# Mutating a helical minibinder against a Cytophagales response regulator

Target, a DNA-binding response regulator from Cytophagales: MYKAIIVDDENRSVETLSSIIYLFCSTEVEVIGTANSIQEAYQLIQEKSPDIVFLDVEMPHGSGFDLLEKFSNPKFEVIFTTGFDHYAVTAIKFSALDYLLKPINIEELKQAIAKAKERIEKRNSQQNFNHLIQNLRNPRDKTNKIPLPILNGFQFVPVNSIIYCEADEDYTHIYLNDNQKITVSKSIKDFEDLLANYDFFRIHHSFLVNRDYIKRYTKGEGGTITTDQGTELPVSRRRKAEFLEWLSNI

Starting binder, 69 residues: NKEERKRLQRSYKILQEFKKWLKKQIKKLEKKGPDNLTDDEKENLIFYKAGYEEAEKQMEKILEELAKM

The binder meets the target with two helices and the loop between them. Its first helix lies across a largely hydrophobic surface that includes target F65, L68, Y87, A91 and I92. Its second runs along the target from Y87 to A96, while the loop reaches target R202 and H205.

All structures and effects described here are computed predictions, not measurements, and real binding may differ. Each mutant is built on and compared with the reference, the best design so far, which is initially the starting binder.

## D35Y and I62W

Binder D35, in the loop, touches target H205 and makes a backbone hydrogen bond to R202. Binder I62, in the second helix, rests on target Y87. The modeled complex suggests that making both aromatic loosens binding, so the reference stays.

Both keep their partners, and Y35 adds target A167. New hydrogen bonds appear elsewhere, but binder L8 loses target Y87. The larger rings may disturb the fit, though neither can be blamed alone.

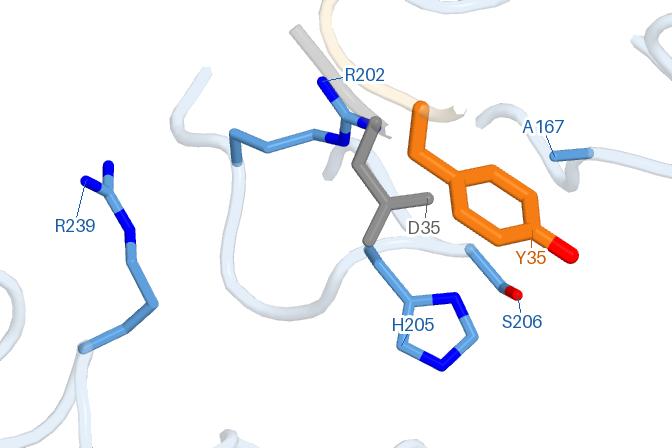
D35Y beside target A167, R202 and H205, with the old side chain gray, the new one orange and target residues blue. Here and below, any dashes link polar atoms that lie close in one sampled model; the text follows the consensus of the predictions, so the two can differ.

## G51Q

Binder G51, in the second helix, only grazes target A91, F94 and S95. With glutamine here, predicted binding weakens sharply, and the mutation is dropped.

The mutant cannot be placed reliably on the target. Glycine's lack of a side chain probably lets the helix approach closely, leaving no room for glutamine.

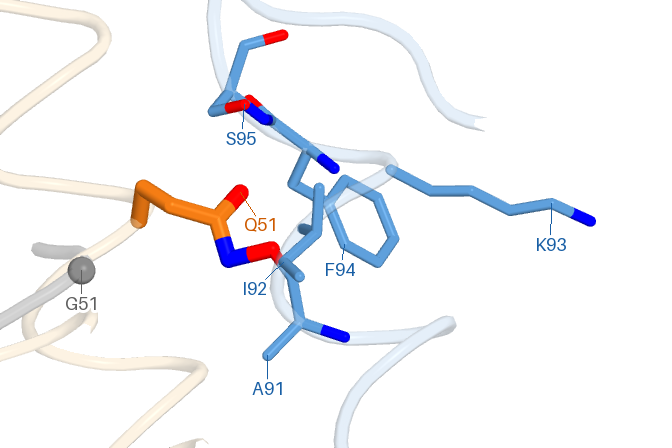
G51Q with target A91, F94 and S95.

## S11E, K49R and K61L

Binder S11, in the first helix, hydrogen-bonds to target D85. In the binder's second helix, K49 has no lasting partner and K61 lies against target Y87. Predicted binding goes up with these three mutations, and this mutant becomes the reference.

E11 sits against target F84, Y87 and A88 and hydrogen-bonds to the backbone of the latter two. Binder R7 also engages target G83 and F84. R49 remains unengaged, and L61 keeps the lysine's partner. A carboxylate suits the exposed amides where a helix begins, as around target Y87, so E11 is a plausible contributor, although it is not tested alone.

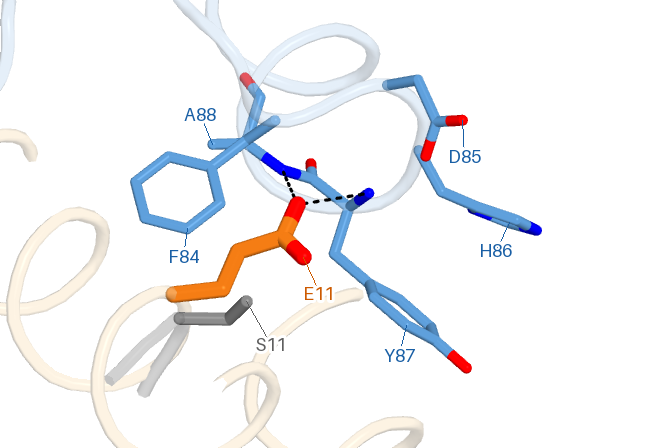
S11E with target F84, D85, Y87 and A88.

## D35E, E54M and Q58M

Binder D35 contacts target R202 and H205. Along the second helix, binder E54 touches target T90, A91 and F94, and binder Q58 touches target Y87 and T90. As a result of these mutations, computed affinity is neither clearly gained nor lost, and the reference stands.

E35 adds a salt bridge to target R238, while the methionines inherit the same neighbors. The original side chains may already supply the packing this surface needs through their methylene groups.

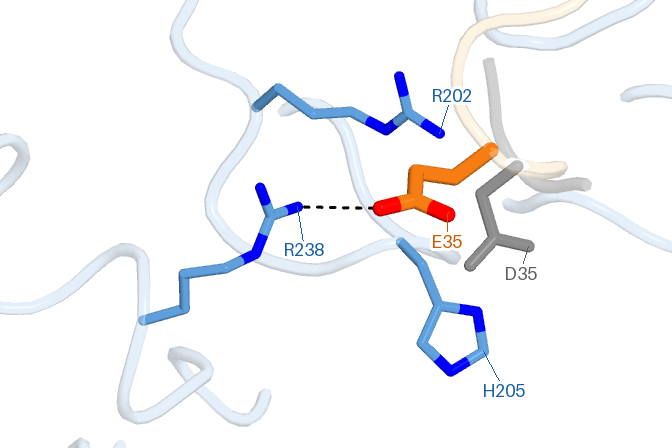
D35E with target R202, H205 and R238.

## I62M

Binder I62 leans on target Y87. Putting methionine in its place should make binding little different, so isoleucine stays.

M62 meets the same ring, which suggests that a branched and a flexible hydrophobic chain serve about equally here.

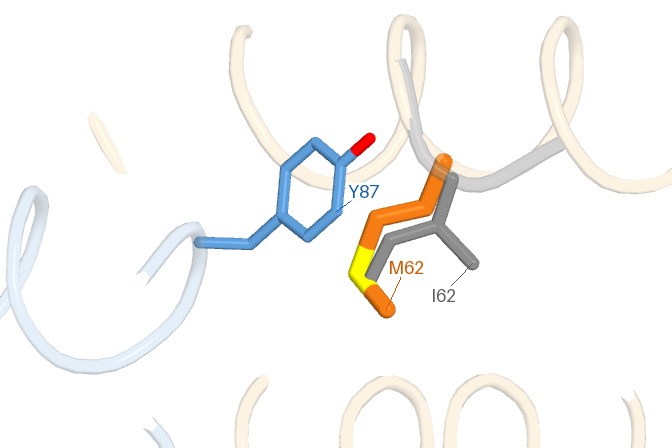
I62M with target Y87.

## E17S and F18L

In the first helix, binder E17 touches target S63 and lies near the similarly charged D66. Binder F18 presses on target F65, A91, I92 and L97. The modeled complex suggests that this pair of mutations tightens binding, and both enter the reference.

S17 hydrogen-bonds to target S63. L18 keeps the ring's partners except target L97, which binder W21 picks up, and binder K28 gains a hydrogen bond to the backbone of target S72. Relief of charge repulsion, closer seating around the smaller leucine, or both could account for the gain.

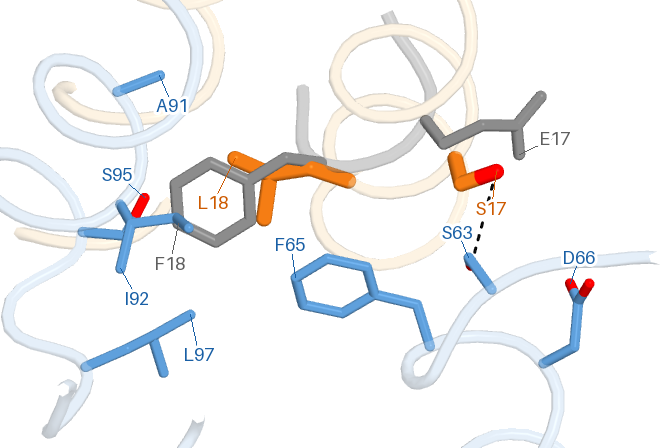
F18L and E17S with target S63, F65, D66, A91, I92 and L97.

## L18F and D35W

Binder L18 contacts target F65, A91 and I92. In this reference, binder D35 pairs with target R238 as well as meeting R202 and H205. With phenylalanine restored and tryptophan in the loop, predicted binding weakens, and neither is kept.

F18 takes target L97 back from binder W21. W35 retains the backbone hydrogen bond but loses the salt bridge, lying instead on target H204, S236 and R239. The result fits a preference for leucine at 18, a cost for aromatic residues at 35, or both.

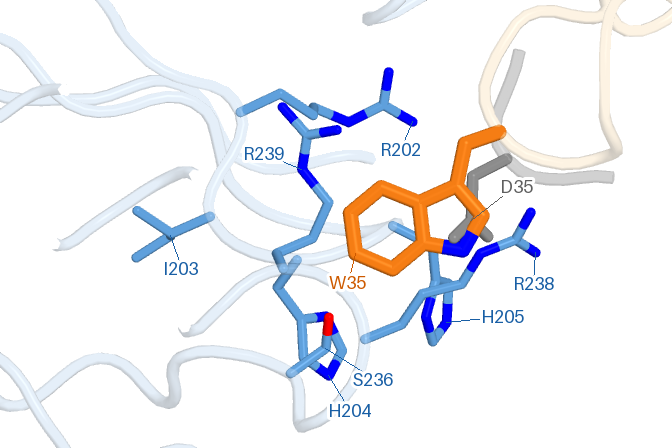
D35W with target R202, H204, S236, R238 and R239.

## E11Y

Binder E11 nestles against target F84, Y87 and A88, hydrogen-bonding to the backbone there. On substituting tyrosine, computed binding goes down steeply, so glutamate stays.

Y11 touches target H86 and Y87 without those hydrogen bonds, and binder R7 and R10 lose their hold around target F84. New contacts farther along the helix do not compensate. This single change supports the idea that the site favors a compact hydrogen-bond acceptor over a large ring.

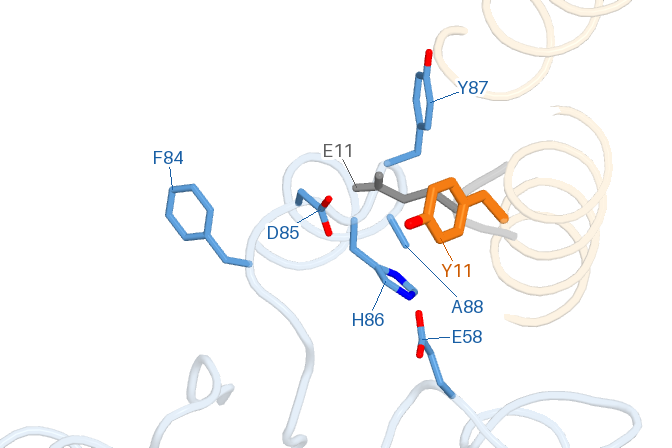
E11Y with target F84, H86, Y87 and A88.

## G51H

Histidine replaces binder G51, which lightly brushes target A91, F94 and S95. As a result, much of the predicted affinity is lost, and the reference is unchanged.

No dependable bound arrangement emerges. Since flexible glutamine and ring-bearing histidine fare alike, lack of space is the simplest reading. A residue with little contact can matter because it is small.

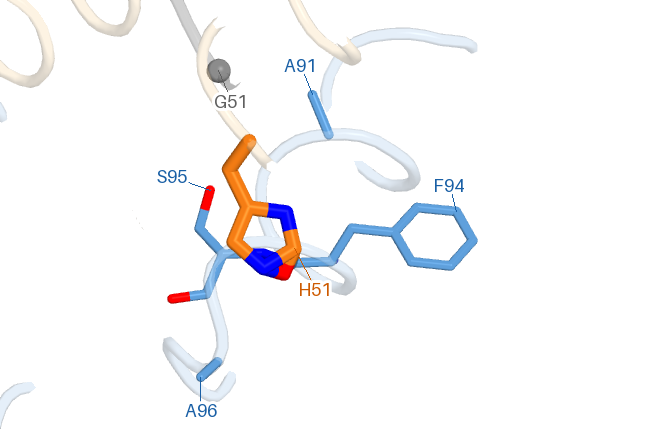
G51H with target A91, F94, S95 and A96.

## W21V and I62R

Binder W21 covers target F65, L68 and L97, while binder I62 meets target Y87. Introducing valine and arginine should make binding far weaker, and both are discarded.

The complex is too uncertain for new contacts to be read. Valine probably cannot fill the space of an indole ring, and arginine brings charge to a hydrophobic contact, but their effects cannot be separated.

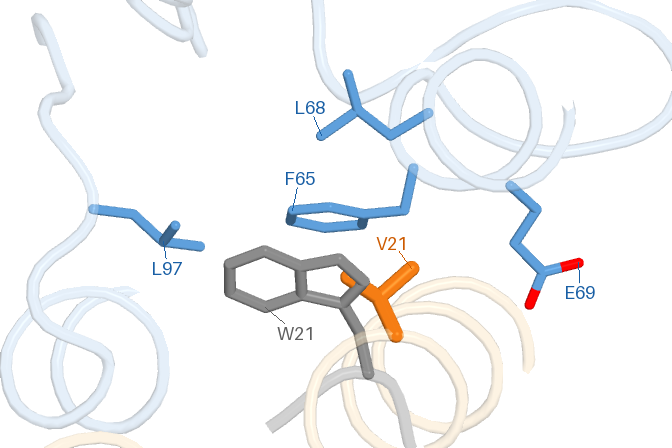
W21V with target F65, L68, E69 and L97.

## F47N

Binder F47, in the second helix, lies over target S95 and A96. The modeled complex suggests that asparagine here tightens binding, and it joins the reference.

N47 touches only target A96, so the contacts do not explain the gain. One possibility is that a smaller, polar side chain is easier to accommodate here than a phenyl ring.

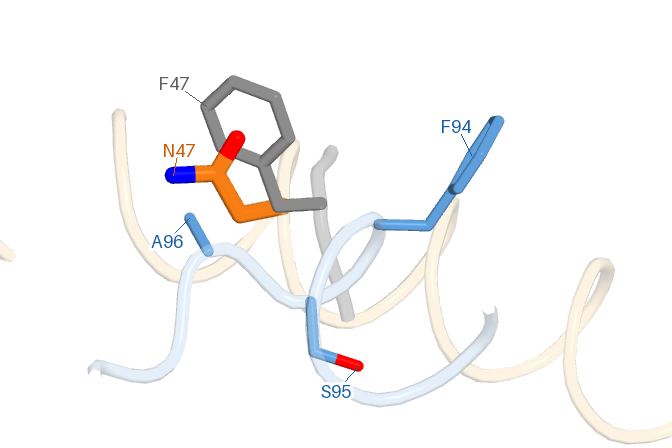
F47N with target F94, S95 and A96.

## L18N

Binder L18 sits among target F65, A91 and I92. With asparagine in its place, predicted binding weakens greatly, and leucine is retained.

The mutant has no trustworthy position on the target. Asparagine is close to leucine in size, so polarity is the likely cause: its amide would give up water for nonpolar side chains that offer no hydrogen bonds.

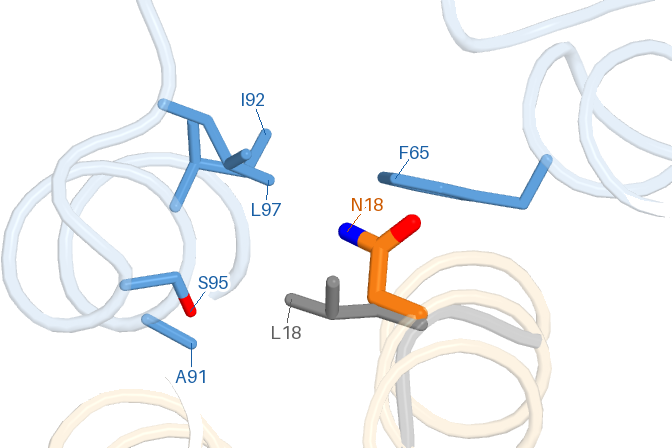
L18N laid onto the reference's pose, with target F65, A91 and I92.

## I14V, E54M and K57I

Binder I14, in the first helix, touches target V57, E58 and F84. Binder E54 meets target T90, A91 and F94, and binder K57 has no consistent contact. Predicted binding stays roughly put with these mutations, and none is carried forward.

V14 lets go of target E58 but keeps V57 and F84, M54 has the same neighbors, and I57 stays unengaged. Preserving the hydrophobic contacts probably explains why so little changes.

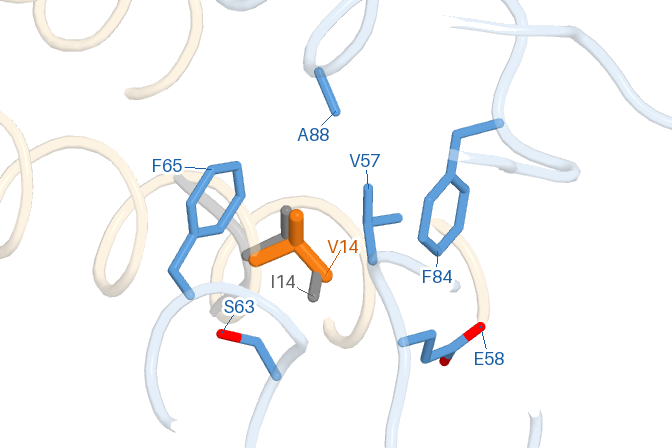
I14V with target V57, E58 and F84.

## S17V, D39F and D40W

Binder S17 hydrogen-bonds to target S63 and touches F65. Early in the second helix, binder D39 rests on target K186 and S187, hydrogen-bonding to the latter's backbone near the acidic D190. Binder D40 forms a salt bridge with target K122. As a result of the three mutations, computed affinity is lost, and the reference stands.

V17 keeps only target F65, F39 moves to target E169 and D170, and W40 makes scant contact. Although binder T38 now reaches target S187, the lost hydrogen bonds and salt bridge probably outweigh any new packing or relief of repulsion.

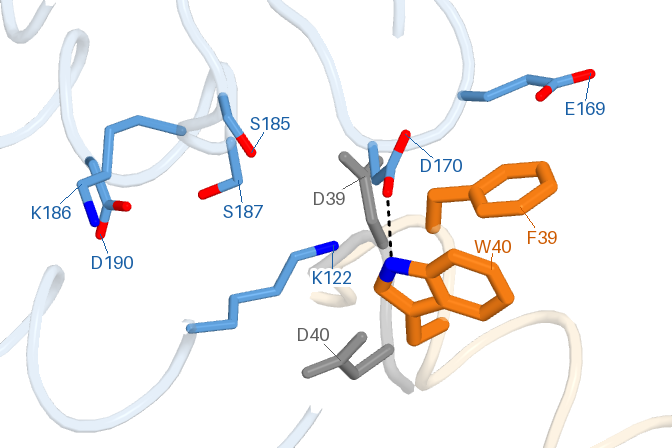
D39F and D40W with target K122, E169, D170, K186 and S187.

## S17E and N47H

Binder S17 contacts target S63 and F65, and binder N47 touches target A96. Adding these mutations should leave binding about the same, so neither is adopted.

E17 again lies near target D66, and H47 reaches target S95 and A96. Binder K28 loses its hydrogen bond to target S72, while binder R7 gains a salt bridge to target D85. These changes may offset each other, or the repulsion at position 17 may simply be mild.

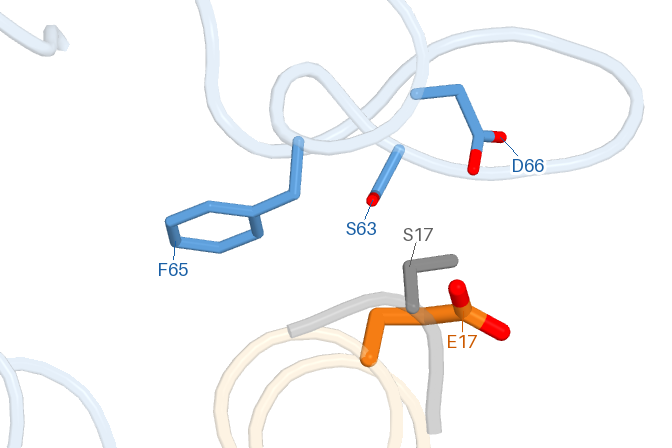
S17E with target S63, F65 and D66.

## The final design

The best design carries S11E, E17S, F18L, F47N, K49R and K61L. It is predicted to bind far better than the starting binder, with a confidently modeled interface.

Final sequence: NKEERKRLQREYKILQSLKKWLKKQIKKLEKKGPDNLTDDEKENLINYRAGYEEAEKQMELILEELAKM

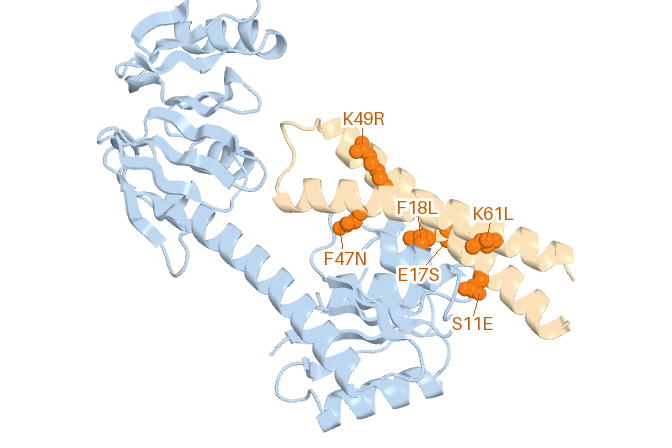
The final complex, with the target pale blue, the binder pale orange and side chains that differ from the start as orange spheres.

## What this target wants

On the binder's first helix, the predictions favor a hydrophobic center, with leucine at 18 and tryptophan at 21 around target F65, and isoleucine or valine at 14. Polar residues accompany it: glutamate at 11 for the backbone of target Y87 and A88 and, less decisively, serine at 17 for target S63.

On the second helix, they favor glycine at 51 and asparagine over phenylalanine at 47. Binder positions 54, 58, 61 and 62 cover the target from Y87 to F94, and methionine appears tolerated at 54, 58 and 62 without clear benefit. Acidic residues at binder 35, 39 and 40 suit their polar and basic partners.

The predictions argue most clearly against bulk at 51, tyrosine at 11 and a polar residue at 18. From combined mutations only, they also discourage shrinking 21, placing arginine or tryptophan at 62, and putting aromatic rings at 35, 39 or 40.